# Design review: a minibinder against NifQ

Target, the nitrogen fixation protein NifQ from Methylocystaceae: MAFLSEDRRSESGLRPPKPDPADIYVRLRSRPSDFGRDDPFTAHVFCCVLALGVSEAEGRPGALGQSLALGRAELEHLIDRWAPEARAMVDLSMEAEMVGLDDEEDQIRQLLRRFKGDASEETSWLASILTKRAMSPRHLWQDLGLTKRDELGRLMRERFPGLAERNVDHMKWKKFFYRSLCEMEGFVLCAAPTCRECGDFHDCFGDETGESALARLSRAKPSDS

Starting binder, 63 residues: PLNPGVVPAVPYERDGRFYLRVQHYDRIVEVELSHGNYPYEELYRVLRAVVRANGFKPGSAAR

Co-folded model of the target and the binder:
Amino acid sequence: MAFLSEDRRSESGLRPPKPDPADIYVRLRSRPSDFGRDDPFTAHVFCCVLALGVSEAEGRPGALGQSLALGRAELEHLIDRWAPEARAMVDLSMEAEMVGLDDEEDQIRQLLRRFKGDASEETSWLASILTKRAMSPRHLWQDLGLTKRDELGRLMRERFPGLAERNVDHMKWKKFFYRSLCEMEGFVLCAAPTCRECGDFHDCFGDETGESALARLSRAKPSDS
Amino acid sequence: PLNPGVVPAVPYERDGRFYLRVQHYDRIVEVELSHGNYPYEELYRVLRAVVRANGFKPGSAAR
């Protein structure tokens, strides 16, 4: 049996700068498709997640689809319809035909699929994207590349209205997904009724300081406005 | 009789230690928790692990 400790020195520590996702986003929006002209919010969302995914991939084969839980055909359709400039930024032939999910990821995607507001391909792609980006450590709207939490709220109301209606207390979306999974699996939590009496809930609502610091990320950089 | 889709789970504290009491039909399992402040993502994972380790078969409460 050969040791599989792959040598990582092929590039000798030379690594080009990671592309700024803001620059990628601007390029993706510079030549909108007809779909993007007709529905600029959906184009905005897809260009945000593509800009992050392309930046994070750093040219690695298959990394874009893995970061979005989209197979090659799904990526190709999404790009051609909503962000055709991305064709020059990814080698689709290197993307996996299918992207597998672990059990927890699959449960979140099934939750989203149950509450789709329509049968469009876009809503199905968003269920995969929201699932995969929810596994990232920051707030979900940040890991989607959106400019603020309100945009995620709008996305959820438009694409998953039945689920959005249940988030009446405006809980952070990632926490709300897991709360919803607990409820759907039949867990009856006999916890204290208020956040003051139950430590579990003190993180359910945004920290005023944290939200302010996070909101500056995508707008702090100079832009060509 | 018990609702076959329901798995009552009661977190509680006693003498500075934290516990989760999980019941499925007539079976009751208590597990000591390492702390009392579980966000929903961690609570979900703990609940699934307890259910799996004990052969509980939770049902969906949603329709």

The site centred on a target helix bearing Lys174, Lys175, Tyr178, Leu181, Cys182 and Glu185, followed by a short hydrophobic strand, Phe187 to Leu189, and a loop from Cys190 to Pro193. Target Asp103, Glu104 and Gln107 formed a polar flank.

All structures and outcomes here were computed, and none was checked by experiment. Each round mutated the best design so far, called the parent. The first parent was the starting binder, which could not be placed reliably on the target.

## 1. Leu43→Val/Ser60→Glu

Binder Leu43 lay in the helix and Ser60 in a loop near the C-terminus, neither with assignable contacts. The variant ranked about level with the parent and was not kept. Shortening one side chain and adding a charge at the other left the binding mode unresolved.

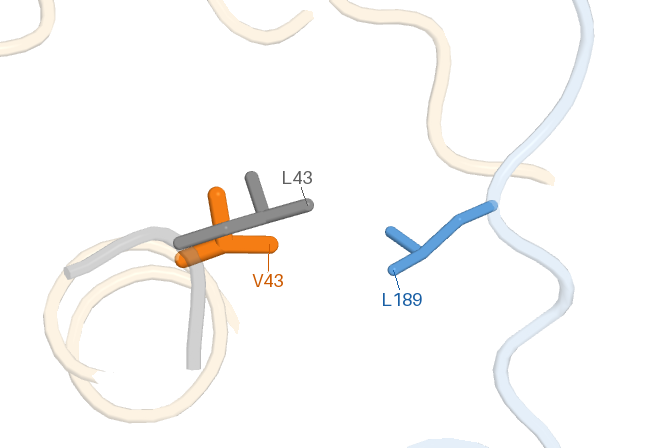
Leu43→Val is shown with target Leu189, with the old side chain in gray, the new one in orange and the target in blue. Throughout, dashed lines are the polar contacts of just the one model drawn; the text counts only contacts that most of the models share.

## 2. Val6→Ser/Tyr40→Gln

Polar residues replaced loop Val6 and helix Tyr40 of the binder, whose partners were unknown. The pair was predicted to diminish binding and was dropped. No dependable placement emerged, so contacts could not explain the decline.

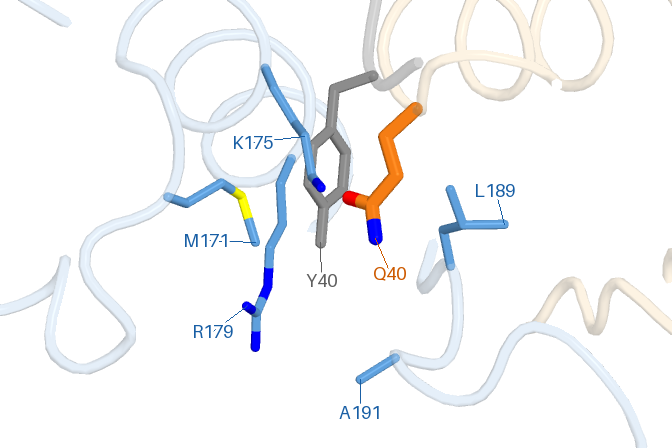
Tyr40→Gln is shown with target Met171, Lys175, Arg179, Leu189 and Ala191.

## 3. Val7→Leu/Leu47→Lys

This round enlarged Val7 in the binder's first strand and put a charge at helix position 47, again with no known contacts. The variant ranked lower, and the parent stayed. Its position on the target was uncertain, and neither mutation could be blamed alone.

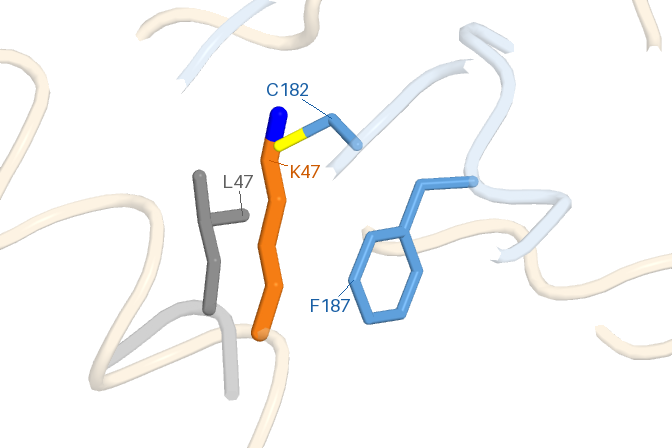
Leu47→Lys appears with target Cys182 and Phe187.

## 4. Tyr44→Thr/Ala61→Leu

Binder Tyr44, in the helix, gave up its ring while loop Ala61 grew larger; neither had defined partners. The combination was expected to hurt and was set aside. There was still no trustworthy interface to interpret, although threonine's low helix propensity may have contributed.

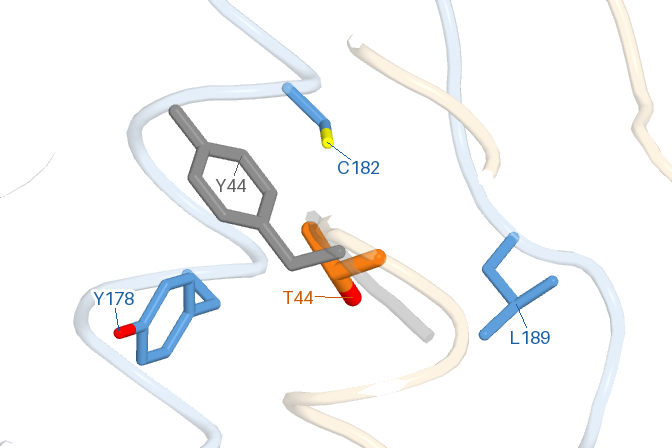
Tyr44→Thr is drawn with target Tyr178, Cys182 and Leu189.

## 5. Tyr44→Phe/Arg48→His

Two binder residues a helical turn apart, both without established contacts, changed together: Tyr44 shed its hydroxyl, and Arg48 became a shorter, mostly neutral histidine. The modelled interaction got weaker, so the parent was retained. The complex remained too uncertain to show why.

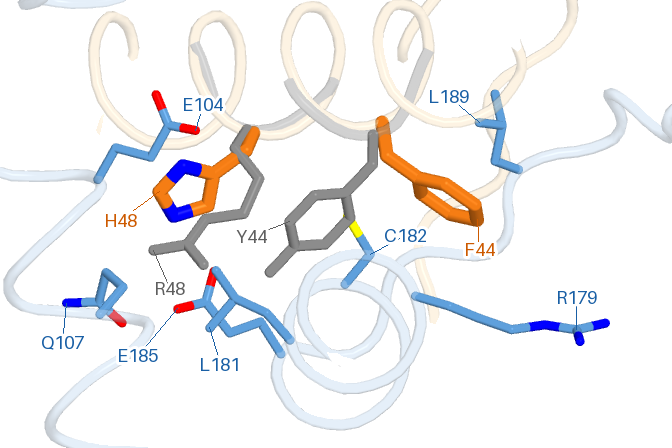
Tyr44→Phe/Arg48→His is shown with target residues including Glu104, Gln107, Leu181 and Glu185.

## 6. Tyr44→Phe

Binder Tyr44, still without known partners, became phenylalanine with no accompanying mutation. This was predicted to boost binding greatly, and the variant became the parent.

The binder now took up a well-defined position, with Phe44 nestled among target Tyr178, Leu181, Cys182 and Phe187. A nonpolar ring plausibly suited this largely hydrophobic pocket, though the contacts did not reveal why tyrosine fared so differently in this background. The round 5 variant differed from this one only by Arg48→His, which marked that mutation as costly alongside Phe44.

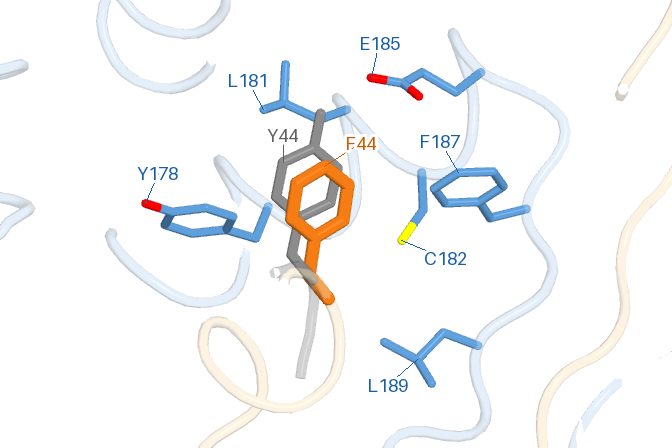
Tyr44→Phe appears with target residues including Tyr178, Leu181, Cys182 and Phe187.

## 7. Arg21→Leu/Leu47→Trp

Binder Arg21, in the second strand, had no persistent target contact, whereas helix Leu47 rested against target Phe187 and Leu189. The double mutant ranked far lower and was discarded. It no longer had a reliable placement. Tryptophan may have been too bulky to fit against the target strand, but an effect of Leu21 on the binder's fold could not be excluded.

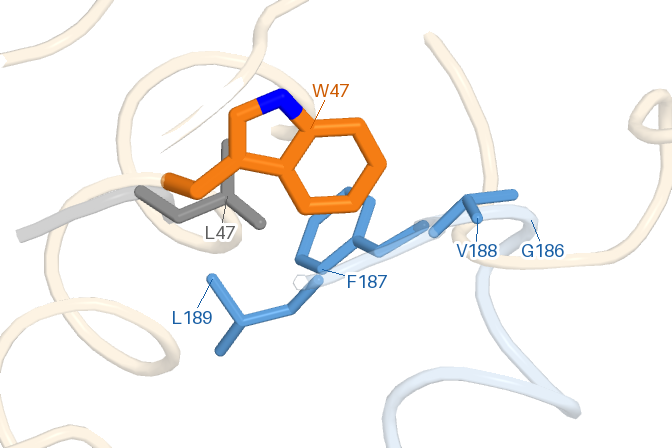
Leu47→Trp is drawn with target Gly186, Phe187, Val188 and Leu189.

## 8. Val10→Ala/Phe44→Leu

In the parent, strand residue Val10 touched target Phe205, and binder Phe44 occupied the pocket between the target's helix and strand. With both made smaller, the modelled interaction became much weaker, and the parent stood. The defined binding mode disappeared. Loss of hydrophobic contact at either position, or both, was a likely cause.

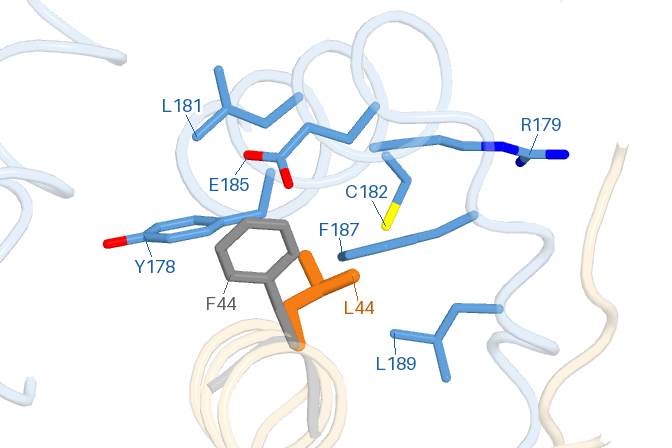
Phe44→Leu is shown with target residues including Tyr178, Leu181, Cys182 and Phe187.

## 9. Tyr40→Val

From the binder helix, Tyr40 contacted target Lys175, Tyr178, Arg179, Cys182, Leu189 and Ala191, and hydrogen-bonded to the Leu189 backbone. Valine was predicted to diminish binding sharply and was not adopted.

Val40 reached only target Lys175 and Tyr178. The binder moved, and its Glu41 no longer lay against target Lys174. Tyrosine apparently tied the target's helix to its strand and loop, a span that a short side chain without a hydroxyl could not cover.

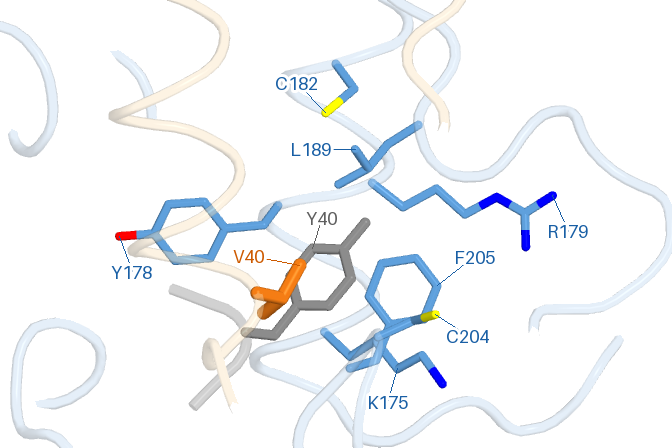
Tyr40→Val appears with target residues including Lys175, Tyr178, Arg179, Cys182 and Leu189.

## 10. Asn3→Arg/Gly59→Pro

Asn3 and Gly59 sat in loops at opposite ends of the binder chain, neither in regular contact with the target. The variant ranked higher, and both mutations were carried forward.

Arg3 found no lasting partner, and Pro59 only grazed target Glu185 and Gly186. The binder shifted, however, bringing its Leu2 onto target Val188 and moving its Pro58 from target Phe187 to Glu185. Proline may have stiffened the loop, but the two mutations were not tested separately.

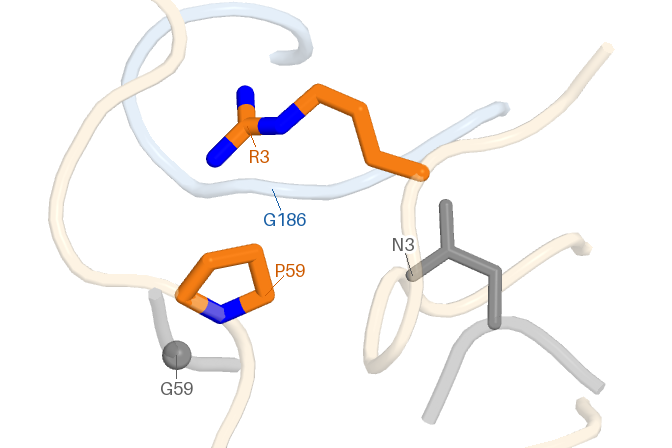
Gly59→Pro/Asn3→Arg is shown with target Gly186.

## 11. Pro8→Tyr

Pro8, in the binder's first strand, made only glancing contact with target Val188. Tyrosine was expected to help, and it entered the parent.

Tyr8 lay against Val188. As the binder resettled, its Val7 and Pro58 met target Phe187 and its Pro11 met target Ala191, while its Leu2 left Val188. The gain could reflect added side-chain contact or the removal of proline, which lacks a backbone NH and often distorts strands.

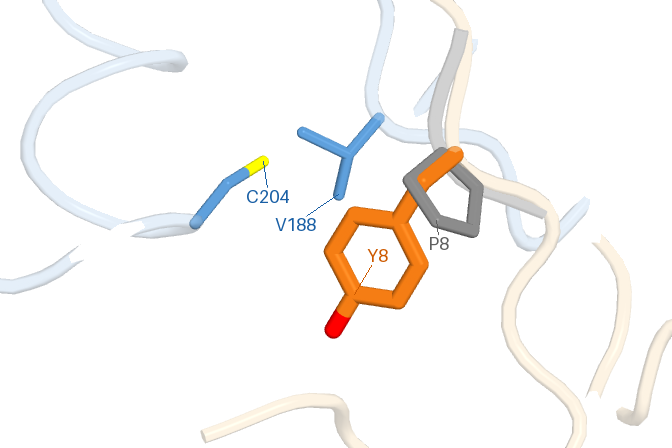
Pro8→Tyr is drawn with target Val188 and Cys204.

## 12. Tyr12→Phe/Phe44→Tyr

Binder Tyr12, a strand residue touching target Leu217, lost its hydroxyl, while binder Phe44 regained one in the pocket beside target Tyr178. The modelled interaction got stronger, making this the new parent.

The binder shifted, and Phe12 merely brushed target Pro193. Tyr44 kept the ring's pocket contacts, also reached target Glu104 and Glu185, and hydrogen-bonded to Gln107 and Glu185. Those bonds may have repaid the cost of burying a hydroxyl, although Phe12 could share the credit. Set against round 6, the result suggested that the preferred ring depended on the rest of the binder.

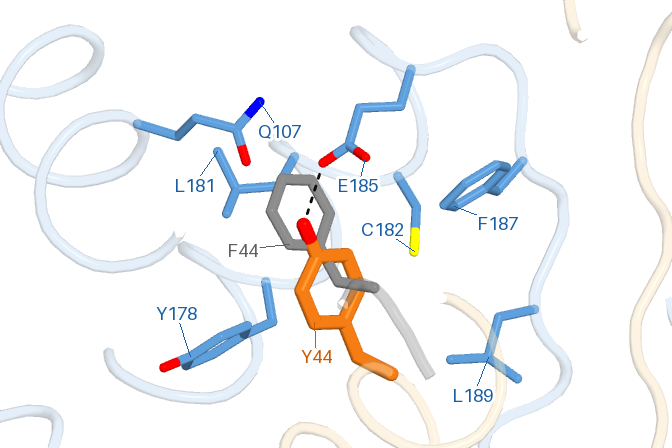
Phe44→Tyr appears with target residues including Gln107, Tyr178, Glu185 and Phe187.

## 13. Arg45→Lys

Arg45, on the binder helix, lay against target Glu104, formed a salt bridge with it and hydrogen-bonded to target Tyr178. The lysine variant ranked lower and was not kept.

Lys45 still touched Glu104 but made neither polar bond. The binder also moved, separating its Val10 from target Cys190 and breaking the salt bridge from its Glu41 to target Lys174. Charge alone seemed insufficient, probably because arginine's broad guanidinium group could engage both partners at once.

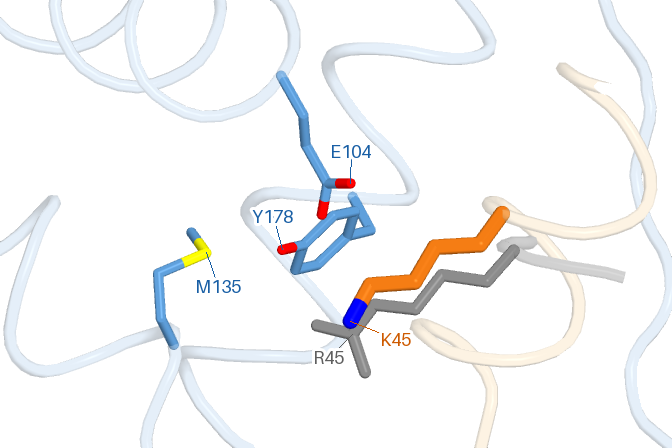
Arg45→Lys is shown with target Glu104, Met135 and Tyr178.

## 14. Tyr44→Leu/Ala61→Ser

Binder Tyr44 filled the pocket and bonded to its polar rim, while loop Ala61 touched target Met184 and shared a backbone hydrogen bond with it. Replacing both was expected to hurt severely, and the parent was unchanged.

Ser61 kept that bond and added another to the Met184 backbone, but Leu44 contacted only target Cys182 and Phe187. In the shifted complex, binder Val10, Tyr40 and Glu41 lost their packing against target Cys190, Cys182 and Lys174, respectively. As in round 8, the missing ring was a likely cause, though leucine was never tested alone.

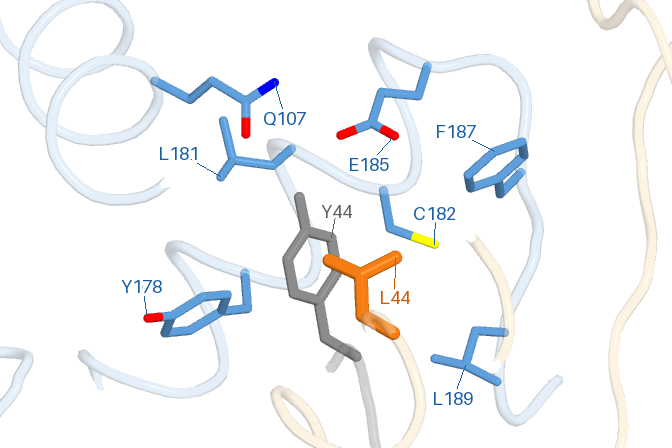
Tyr44→Leu is drawn with target residues including Gln107, Tyr178, Cys182, Glu185 and Phe187.

## 15. Tyr8→Met

Flexible methionine replaced binder Tyr8, which lay against target Val188. Predicted binding was essentially unchanged, and the parent kept tyrosine. Met8 only skimmed Val188, while a shift settled binder Pro59 against target Gly186. A ring thus seemed dispensable here, hinting that round 11 owed more to the removal of proline.

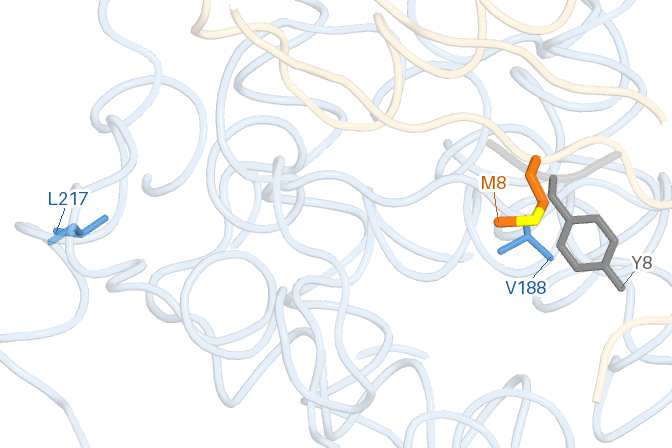
Tyr8→Met appears with target Val188 and Leu217.

## 16. Val6→Met/Ala9→Tyr

Binder Val6 touched target Val188 from a loop, and strand residue Ala9 formed backbone hydrogen bonds with target Val188 and Cys190. Enlarging both made the modelled interaction far weaker, and the variant was rejected.

Met6 contacted target Gly186 and Val188. Tyr9 kept the backbone bonds and pressed against target Phe187, Val188 and Leu189. However, the binder moved, and its Tyr40 lost both the hydrogen bond to Leu189 and its packing against target Leu189 and Ala191. The added bulk, perhaps chiefly at position 9, seemed to gain local contacts at the expense of a more valuable anchor.

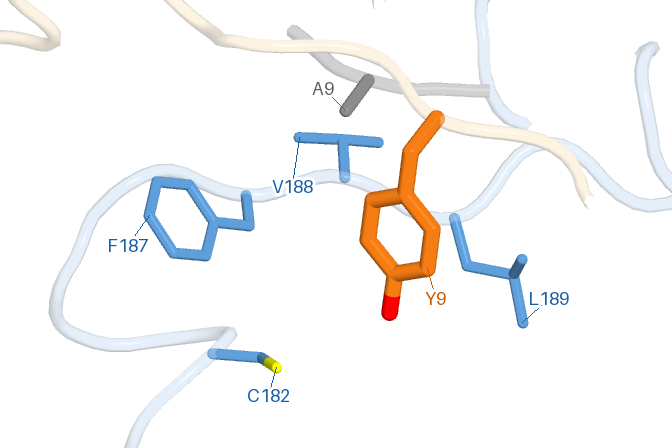
Ala9→Tyr is shown with target Cys182, Phe187, Val188 and Leu189.

## The resulting design

The best design came from round 12 and ranked far higher than the start, with a confidently predicted interface. It carried Asn3→Arg/Pro8→Tyr/Tyr12→Phe/Gly59→Pro, position 44 having returned to tyrosine.

Final sequence: PLRPGVVYAVPFERDGRFYLRVQHYDRIVEVELSHGNYPYEELYRVLRAVVRANGFKPPSAAR

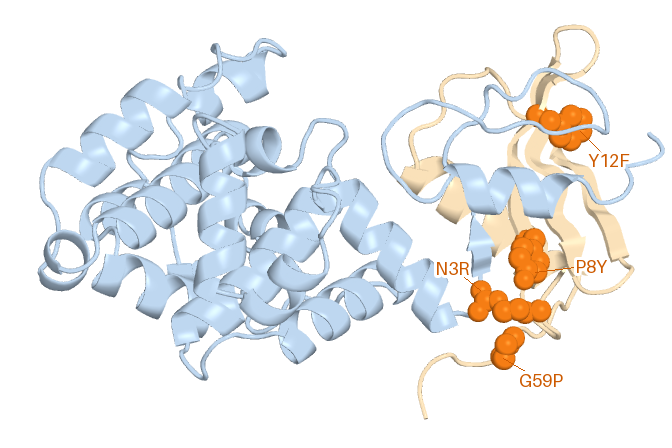
The whole final complex is shown with the target in pale blue, the binder in pale orange and the side chains that differ from the start as orange spheres.

## What this target wants from a binder

The predictions favored two aromatic anchors on the binder helix. Tyr40 reached across the target helix to the backbone of Leu189. Position 44 suited phenylalanine or tyrosine depending on context, with the final tyrosine bonding to target Gln107 and Glu185.

Charged binder residues bordered these anchors: Glu41 paired with target Lys174, Arg45 with target Glu104, and Arg48 with target Asp103 and Glu185. Aliphatic binder residues Leu43, Leu47 and Val51 together covered target Phe187, Leu189 and Ala191.

The binder's first strand paired with the target backbone at Gly186, Val188 and Cys190 through its own Val7 and Ala9, and position 8 accepted tyrosine or methionine. Near the other terminus, binder Pro58 and Ala61 held the target stretch from Met184 to Phe187.

The clearest predictions argued against valine at binder position 40, lysine at 45, histidine at 48 and proline at 8. Evidence from paired mutations, and therefore less certain, also discouraged nonaromatic residues at 44, lysine or tryptophan at 47, and bulk at 9 that could pull Tyr40 away from the target strand.